An isoleucine near the end of a helix, its side chain and backbone both within a binder's reach, marks the site studied here on the ERCC4 domain-containing protein of Staphylothermus marinus. Every structure and every effect on binding described below came from computation rather than experiment.

The target sequence was: MGFCDYIVSVDEYFVGVERKTPSDFANSVIDNRVFNQAYMLSIIFPRSYILIEGFMFEAQAFSNFPRRAYIGALVSLSLKTAPHGQRGSVSIISVETKSDVITFLELLNKQLEEKDFTNL

The starting binder, a miniprotein of 86 residues, was: SMSELEYIVDKLTAFYNRVKKEFDDDDDDDDEVKAAFKELETAFDRVLEFFEDNKDDGEVDEDKLSEVARDFVKKAVKLKVLILNN

A model of the two together, with the target as the first chain:
Amino acid sequence: MGFCDYIVSVDEYFVGVERKTPSDFANSVIDNRVFNQAYMLSIIFPRSYILIEGFMFEAQAFSNFPRRAYIGALVSLSLKTAPHGQRGSVSIISVETKSDVITFLELLNKQLEEKDFTNL
Amino acid sequence: SMSELEYIVDKLTAFYNRVKKEFDDDDDDDDEVKAAFKELETAFDRVLEFFEDNKDDGEVDEDKLSEVARDFVKKAVKLKVLILNN
Repeated sequence: MGFCDYIVSVDEYFVGVERKTPSDFANSVIDNRVFNQAYMLSIIFPRSYILIEGFMFEAQAFSNFPRRAYIGALVSLSLKTAPHGQRGSVSIISVETKSDVITFLELLNKQLEEKDFTNL
Repeated sequence: SMSELEYIVDKLTAFYNRVKKEFDDDDDDDDEVKAAFKELETAFDRVLEFFEDNKDDGEVDEDKLSEVARDFVKKAVKLKVLILNN
């Protein structure tokens, strides 16, 4: 789909997933694209994820993006994507590898099928 | 904000235009696919109507935006599934 990388669905409950490398994340913070993406996800999905594949040091090493700025962006996104009205949740999660991304999608689908997402 | 509304509408429009081109190029006579595309078109028209009604406003009714955008995505997924199954 053109507005996120993956959609996982069970019984018309749709969950959007946007995958990013740490460098892609950093670049998208610099040009404000990630905040627009997060807002869009919160509007179009009751639940969605920004899934970062890789480690924070990669943003510093490959995009010259300081640790403090990276952490600040995570905090800012977390605060801005808190549920509000009809806005869906947007969670930011880091995994290490492409194989971990696949595992995340598989487990997300399984837990949605098992209705394992009721309020705590 | 207007930049956030515009971003969403641009993304949904780009997706719709791609799907419409694929639908128009495919000589598919399946009535179920045709009906699903009509539902998508109607849902997209509602998205555009919302944009026109709100593009000059300082504050966007997010509950209504979410309603029209989620309906569009639902119709898009339905259509994609039908196309893959044919």

The binder met the target through its first and third helices. Helix 1 lay across target residues N36, Y39, M40 and F3, while helix 3 ran from the isoleucine, I43, and a neighboring loop bearing Q86 and R87 toward E12 and F14. All swaps were made in the binder, and each variant was compared with its parent, the best design up to that point.

In simulations of the complex, a variant with E62D, L65F and S66A in helix 3 was predicted to bind less favorably than the parent. D62 kept the hydrogen bond to target Y39 and the salt bridge to R87, and F65 touched I43 as the leucine had. Alanine, however, lacks the hydroxyl with which S66 had bonded to the I43 backbone, a plausible source of the loss.

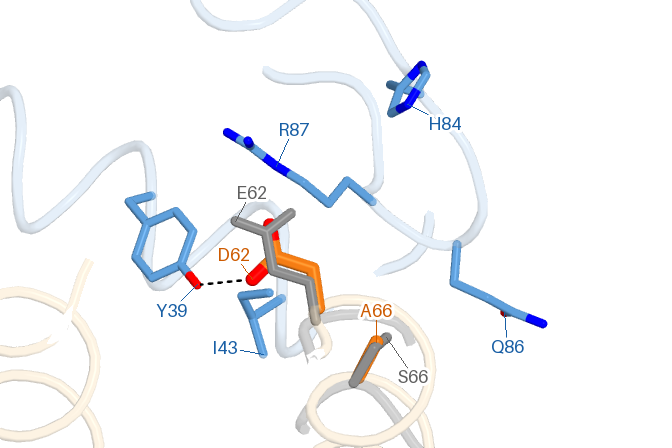
E62D and S66A are shown near target Y39, I43, Q86 and R87, with old side chains in gray, new ones in orange and target residues in blue. Only one of the repeated predictions is pictured each time, with dashes for its possible hydrogen bonds; the discussion ignores those that don't recur across predictions.

E4D and V73T together made the design a poorer predicted binder. In helix 1, D4 still met target Y39. In helix 3, V73 had nestled among target F3, I44 and F45, whereas threonine reached only F45. Trading a methyl group for a hydroxyl probably suited this oily patch badly.

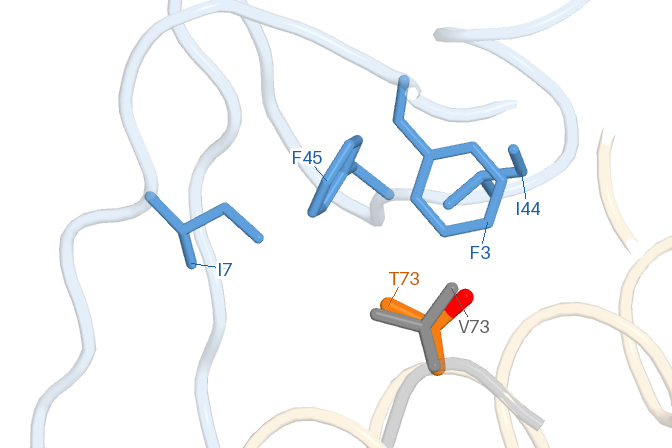
V73T is shown with target F3, I7, I44 and F45.

The combination of E4S, F15L and S66T conferred diminished modelled binding. S4 and L15, both in helix 1, retained their target partners, Y39 for the former and M1 and F3 for the latter. T66 brushed target Q86 but gave up the bond to the I43 backbone. Although threonine has a hydroxyl, its branch may have kept that group from lining up.

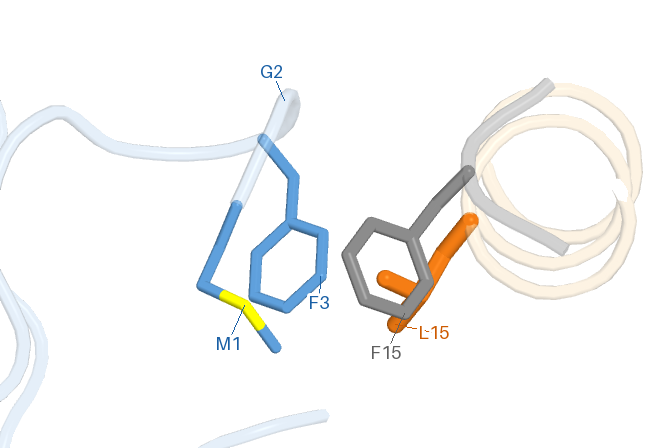
F15L is shown with target M1, G2 and F3.

With F15Y and K74R, the binder was predicted to stick about as tightly as before. Tyrosine preserved the aromatic contact with target M1 and F3. R74, in helix 3, stayed against target F14 but lost the salt bridge that lysine had made to E12. The starting design remained the parent.

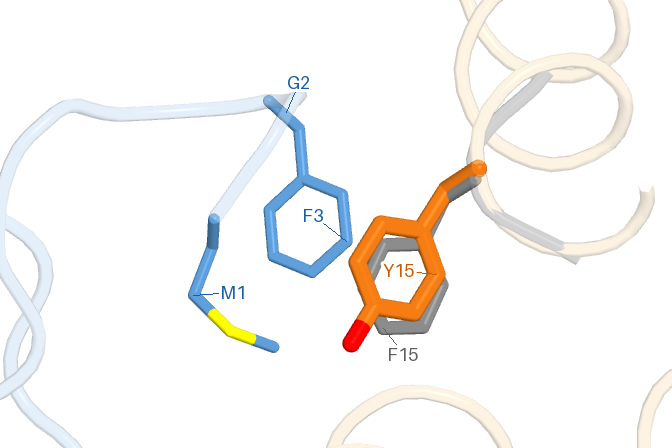
F15Y is shown beside target M1, G2 and F3.

A variant carrying E62D and R70Q was predicted to bind more favorably than the parent. D62 held target Y39 and R87 with a shorter side chain. In the middle of helix 3, Q70 gave up arginine's bond to the I43 backbone, kept those to the backbone of F45 and Q86, and settled against F45 as well as I44 and P46. Binder S66 also gained a bond to the Q86 backbone. A compact, neutral amide may fit this groove better than a long cation, though neither swap was tested alone. Both were carried forward.

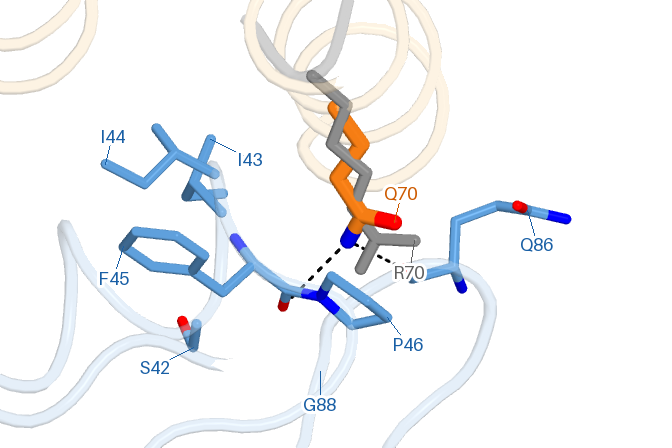
R70Q is shown among target I43, I44, F45, P46 and Q86.

Relative to this new parent, E4L, K74R and A76G made a better predicted binder. L4 spanned target N36 and Y39, where glutamate had met only Y39, and leucine is a natural partner for an aromatic ring. R74 bonded to the backbone of target E12 in place of the salt bridge. G76, in helix 3, lost alanine's faint contact with target M1. The source of the gain was uncertain, and all three swaps entered the parent.

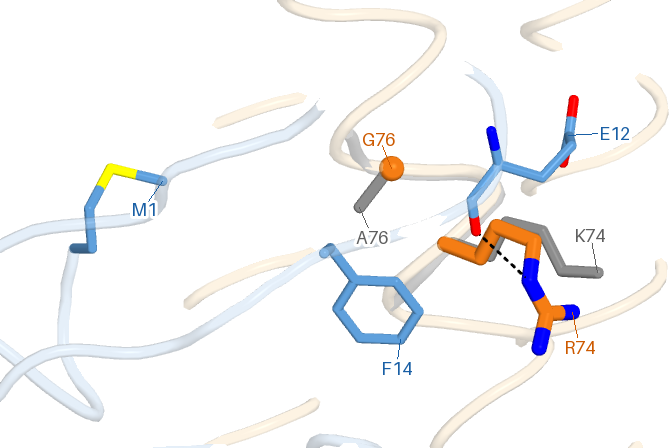
K74R and A76G are shown with target M1, E12 and F14.

Judged against that design, K11E, L65F and Q70R conferred weaker computed binding. In helix 1, E11 kept target M40 but lost F3. R70 retained the backbone bonds to target F45 and Q86 without nestling against F45. F65 again found no partner beyond I43, and binder I8 and A69 slipped away from target I43 and I44, suggesting that the larger side chains had disturbed the fit.

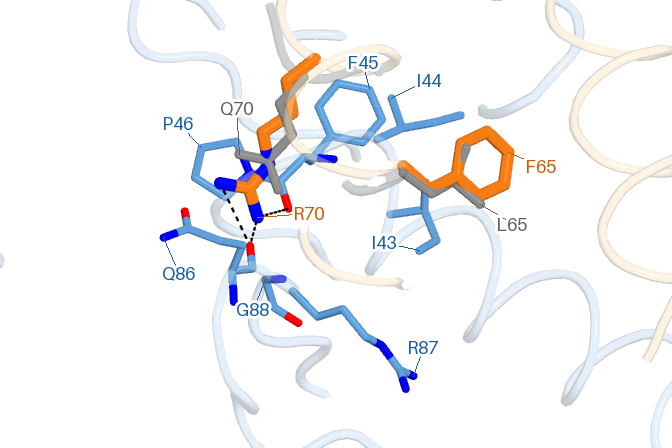
Q70R and L65F are shown near target I43, I44, F45, Q86 and R87.

Y7M with Q70R was predicted to make the binder stick less tightly. Y7, in helix 1, had covered target N36 and M40, but methionine reached only N36. R70 added bonds to the backbone of target S42 and I43, while binder A69 again left I44 and R74 lost its bond to the E12 backbone. Extra hydrogen bonds at one position did not ensure a better interface.

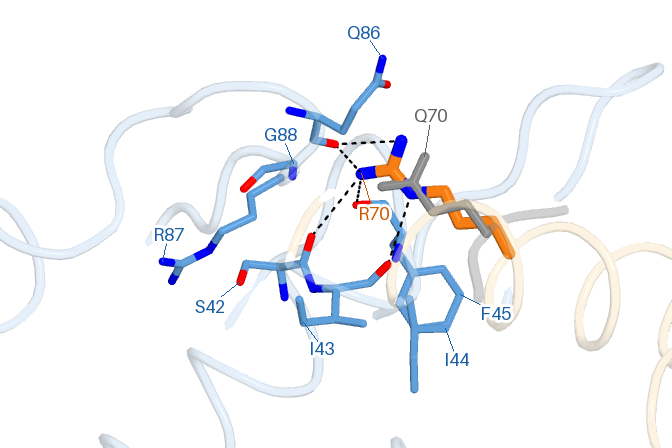
Q70R is shown with target S42, I43, I44, F45 and Q86.

From simulations, the K11P and S66A variant was expected to bind less favorably than the parent. P11 kept target F3 but not M40, and binder L4 lost N36 and Y39, perhaps because proline, lacking a backbone NH, distorted helix 1. A66 stayed in place but could not bond to the backbone of target I43 or Q86. Either change could have been costly.

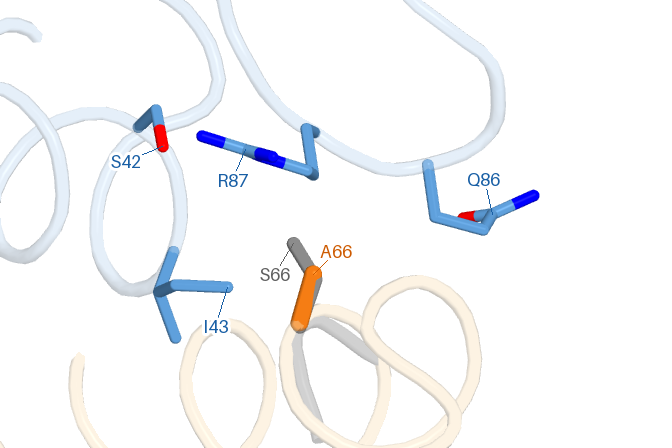
S66A is shown with target S42, I43, Q86 and R87.

V77I and V81K, toward the end of helix 3, made the design a better predicted binder. I77 rested on target F14, whereas valine had contacted target I7. V81 had only grazed target S9, but lysine formed a hydrogen bond to it. A larger hydrophobe beside the ring and a long polar side chain at the rim both seemed well matched to their surroundings, and the pair was carried forward.

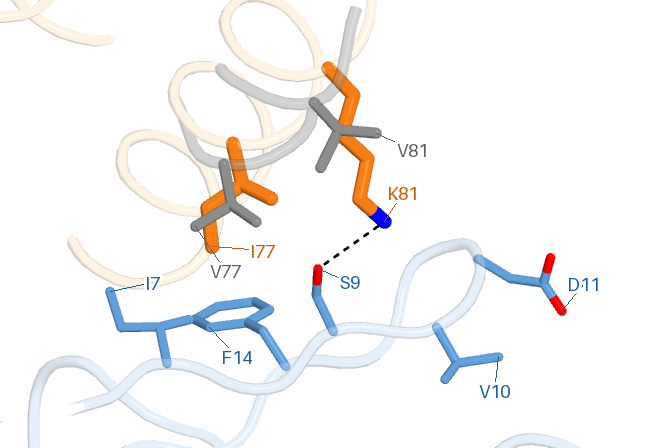
V77I and V81K are shown with target I7, S9, V10, D11 and F14.

A69I and V73I conferred greatly diminished modelled binding. I69 touched target I43 as well as I44, and I73 kept valine's partners, F3 and F14. Across in helix 1, however, I8 lost target I43 and K11 lost M40. Added bulk at the center of the interface may have propped the binder away from the target.

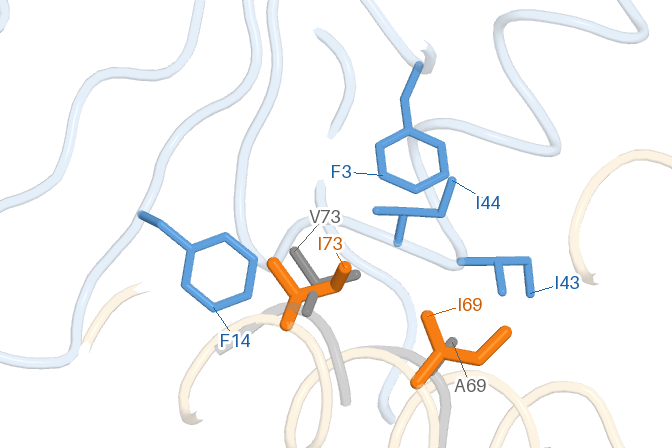
V73I and A69I are shown with target F3, F14, I43 and I44.

With I8A and Q70L, the binder was predicted to stick far less tightly. I8, in helix 1, had filled the space among target Y39, M40 and I43, which alanine scarcely reached. Leucine could not reproduce the bonds from Q70 to the backbone of target F45 and Q86, and made only glancing contacts. The variant thus gave up both a hydrophobic anchor and a polar one.

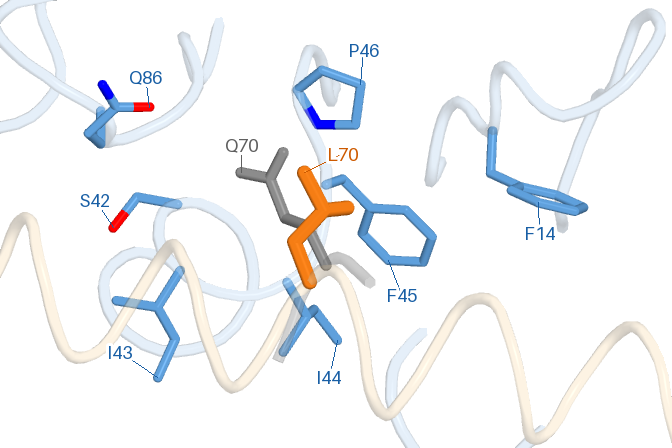
Q70L is shown near target I43, I44, F45, P46 and Q86.

The L4R and R74K variant was predicted to bind about as favorably as the parent, and was not kept. R4 retained target Y39 but lost N36, while K74 exchanged the bond to the target E12 backbone for a salt bridge. Both positions appeared to allow some choice among long side chains.

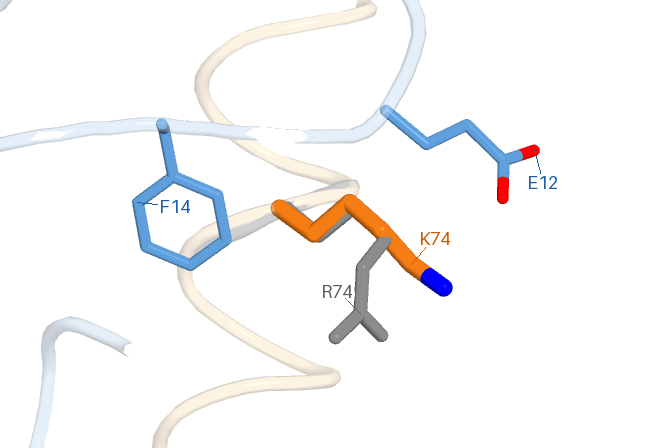
R74K is shown with target E12 and F14.

Y7W, A69P and Q70Y made a much poorer predicted binder. W7 added contact with target Q37, but P69 shifted from I44 to I43, and Y70 bonded to the backbone of S42 and G88 instead of F45 and Q86. Binder D62 lost its hold on target Y39 and I43. A mid-helix proline next to a bulky ring probably unseated helix 3.

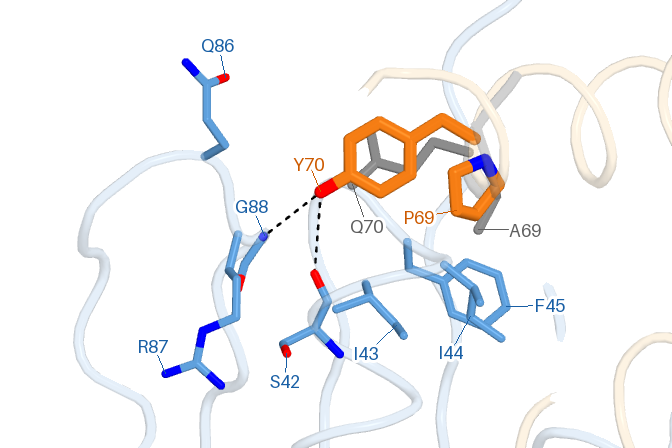
Q70Y and A69P are shown near target S42, I43, I44, F45, Q86 and G88.

Y7E and K11L conferred little change in computed binding, and the parent stood. E7 lost target N36 and hardly reached M40, while L11 kept F3 but lost M40. The contacts did not explain why these losses cost so little.

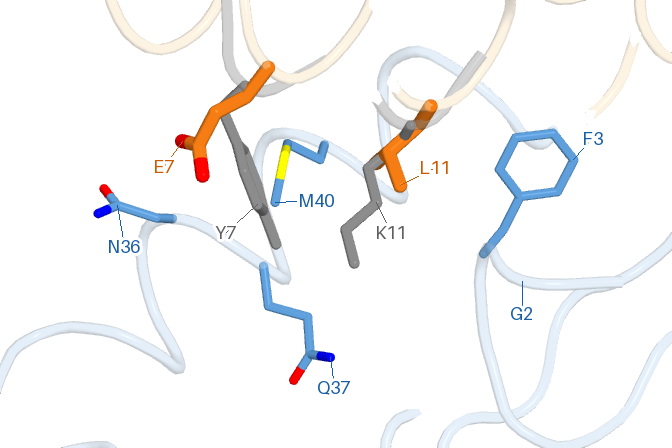
K11L and Y7E are shown with target G2, F3, N36, Q37 and M40.

I8M, L12W and K81N were predicted to make the binder stick much less tightly. M8 retained only target M40, leaving Y39 and I43. W12, in helix 1, reached target I44 as well as F3, but binder F15 and A69 lost those same residues, as though crowded out. N81 no longer bonded to target S9, presumably being too short.

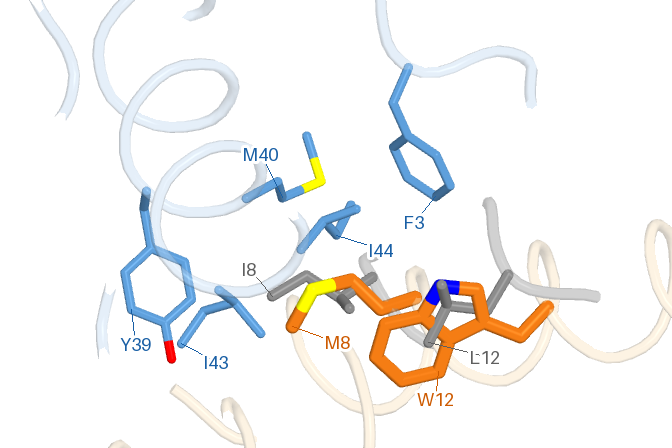
I8M and L12W are shown with target F3, Y39, M40, I43 and I44.

The best design overall carried E4L, E62D, R70Q, K74R, A76G, V77I and V81K. It was predicted to bind far better than the starting design, with a confidently modelled interface.

Its sequence was: SMSLLEYIVDKLTAFYNRVKKEFDDDDDDDDEVKAAFKELETAFDRVLEFFEDNKDDGEVDDDKLSEVAQDFVRKGIKLKKLILNN

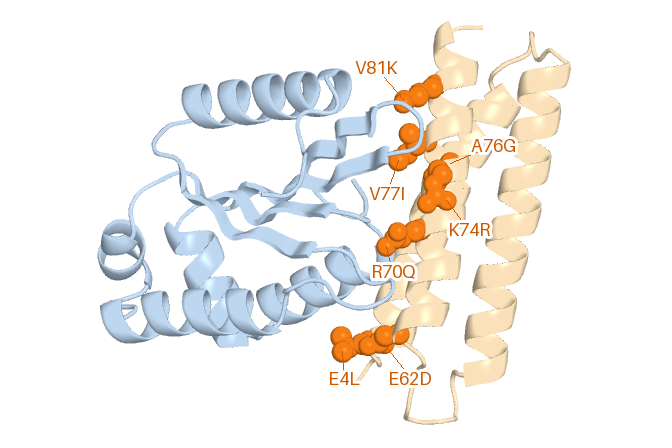
The final complex is shown with the target in pale blue, the binder in pale orange and the side chains that differ from the start as orange spheres.

Taken together, the predictions favored a closely fitted hydrophobic center flanked by hydrogen bonds to the target backbone, although grouped swaps left each residue's share uncertain. The center was best served by binder I8 against target Y39, M40 and I43, with L65 on I43, a small A69 on I44, V73 between F3 and F14, and L12 and an aromatic residue at position 15 on F3. The exposed target backbone at I43, F45 and Q86 was best met by compact polar side chains, binder S66 and Q70, with acidic D62 nearby to hold target Y39 and R87.

At the edges, the models favored binder I77 on target F14 and K81 reaching S9, accepted lysine or arginine at position 74 beside target E12, and allowed some variety at binder positions 4, 7 and 11. They disfavored variants that put proline in either contacting helix, added bulk at binder position 12, 65, 69 or 73, made position 73 polar, or replaced I8, S66 or Q70.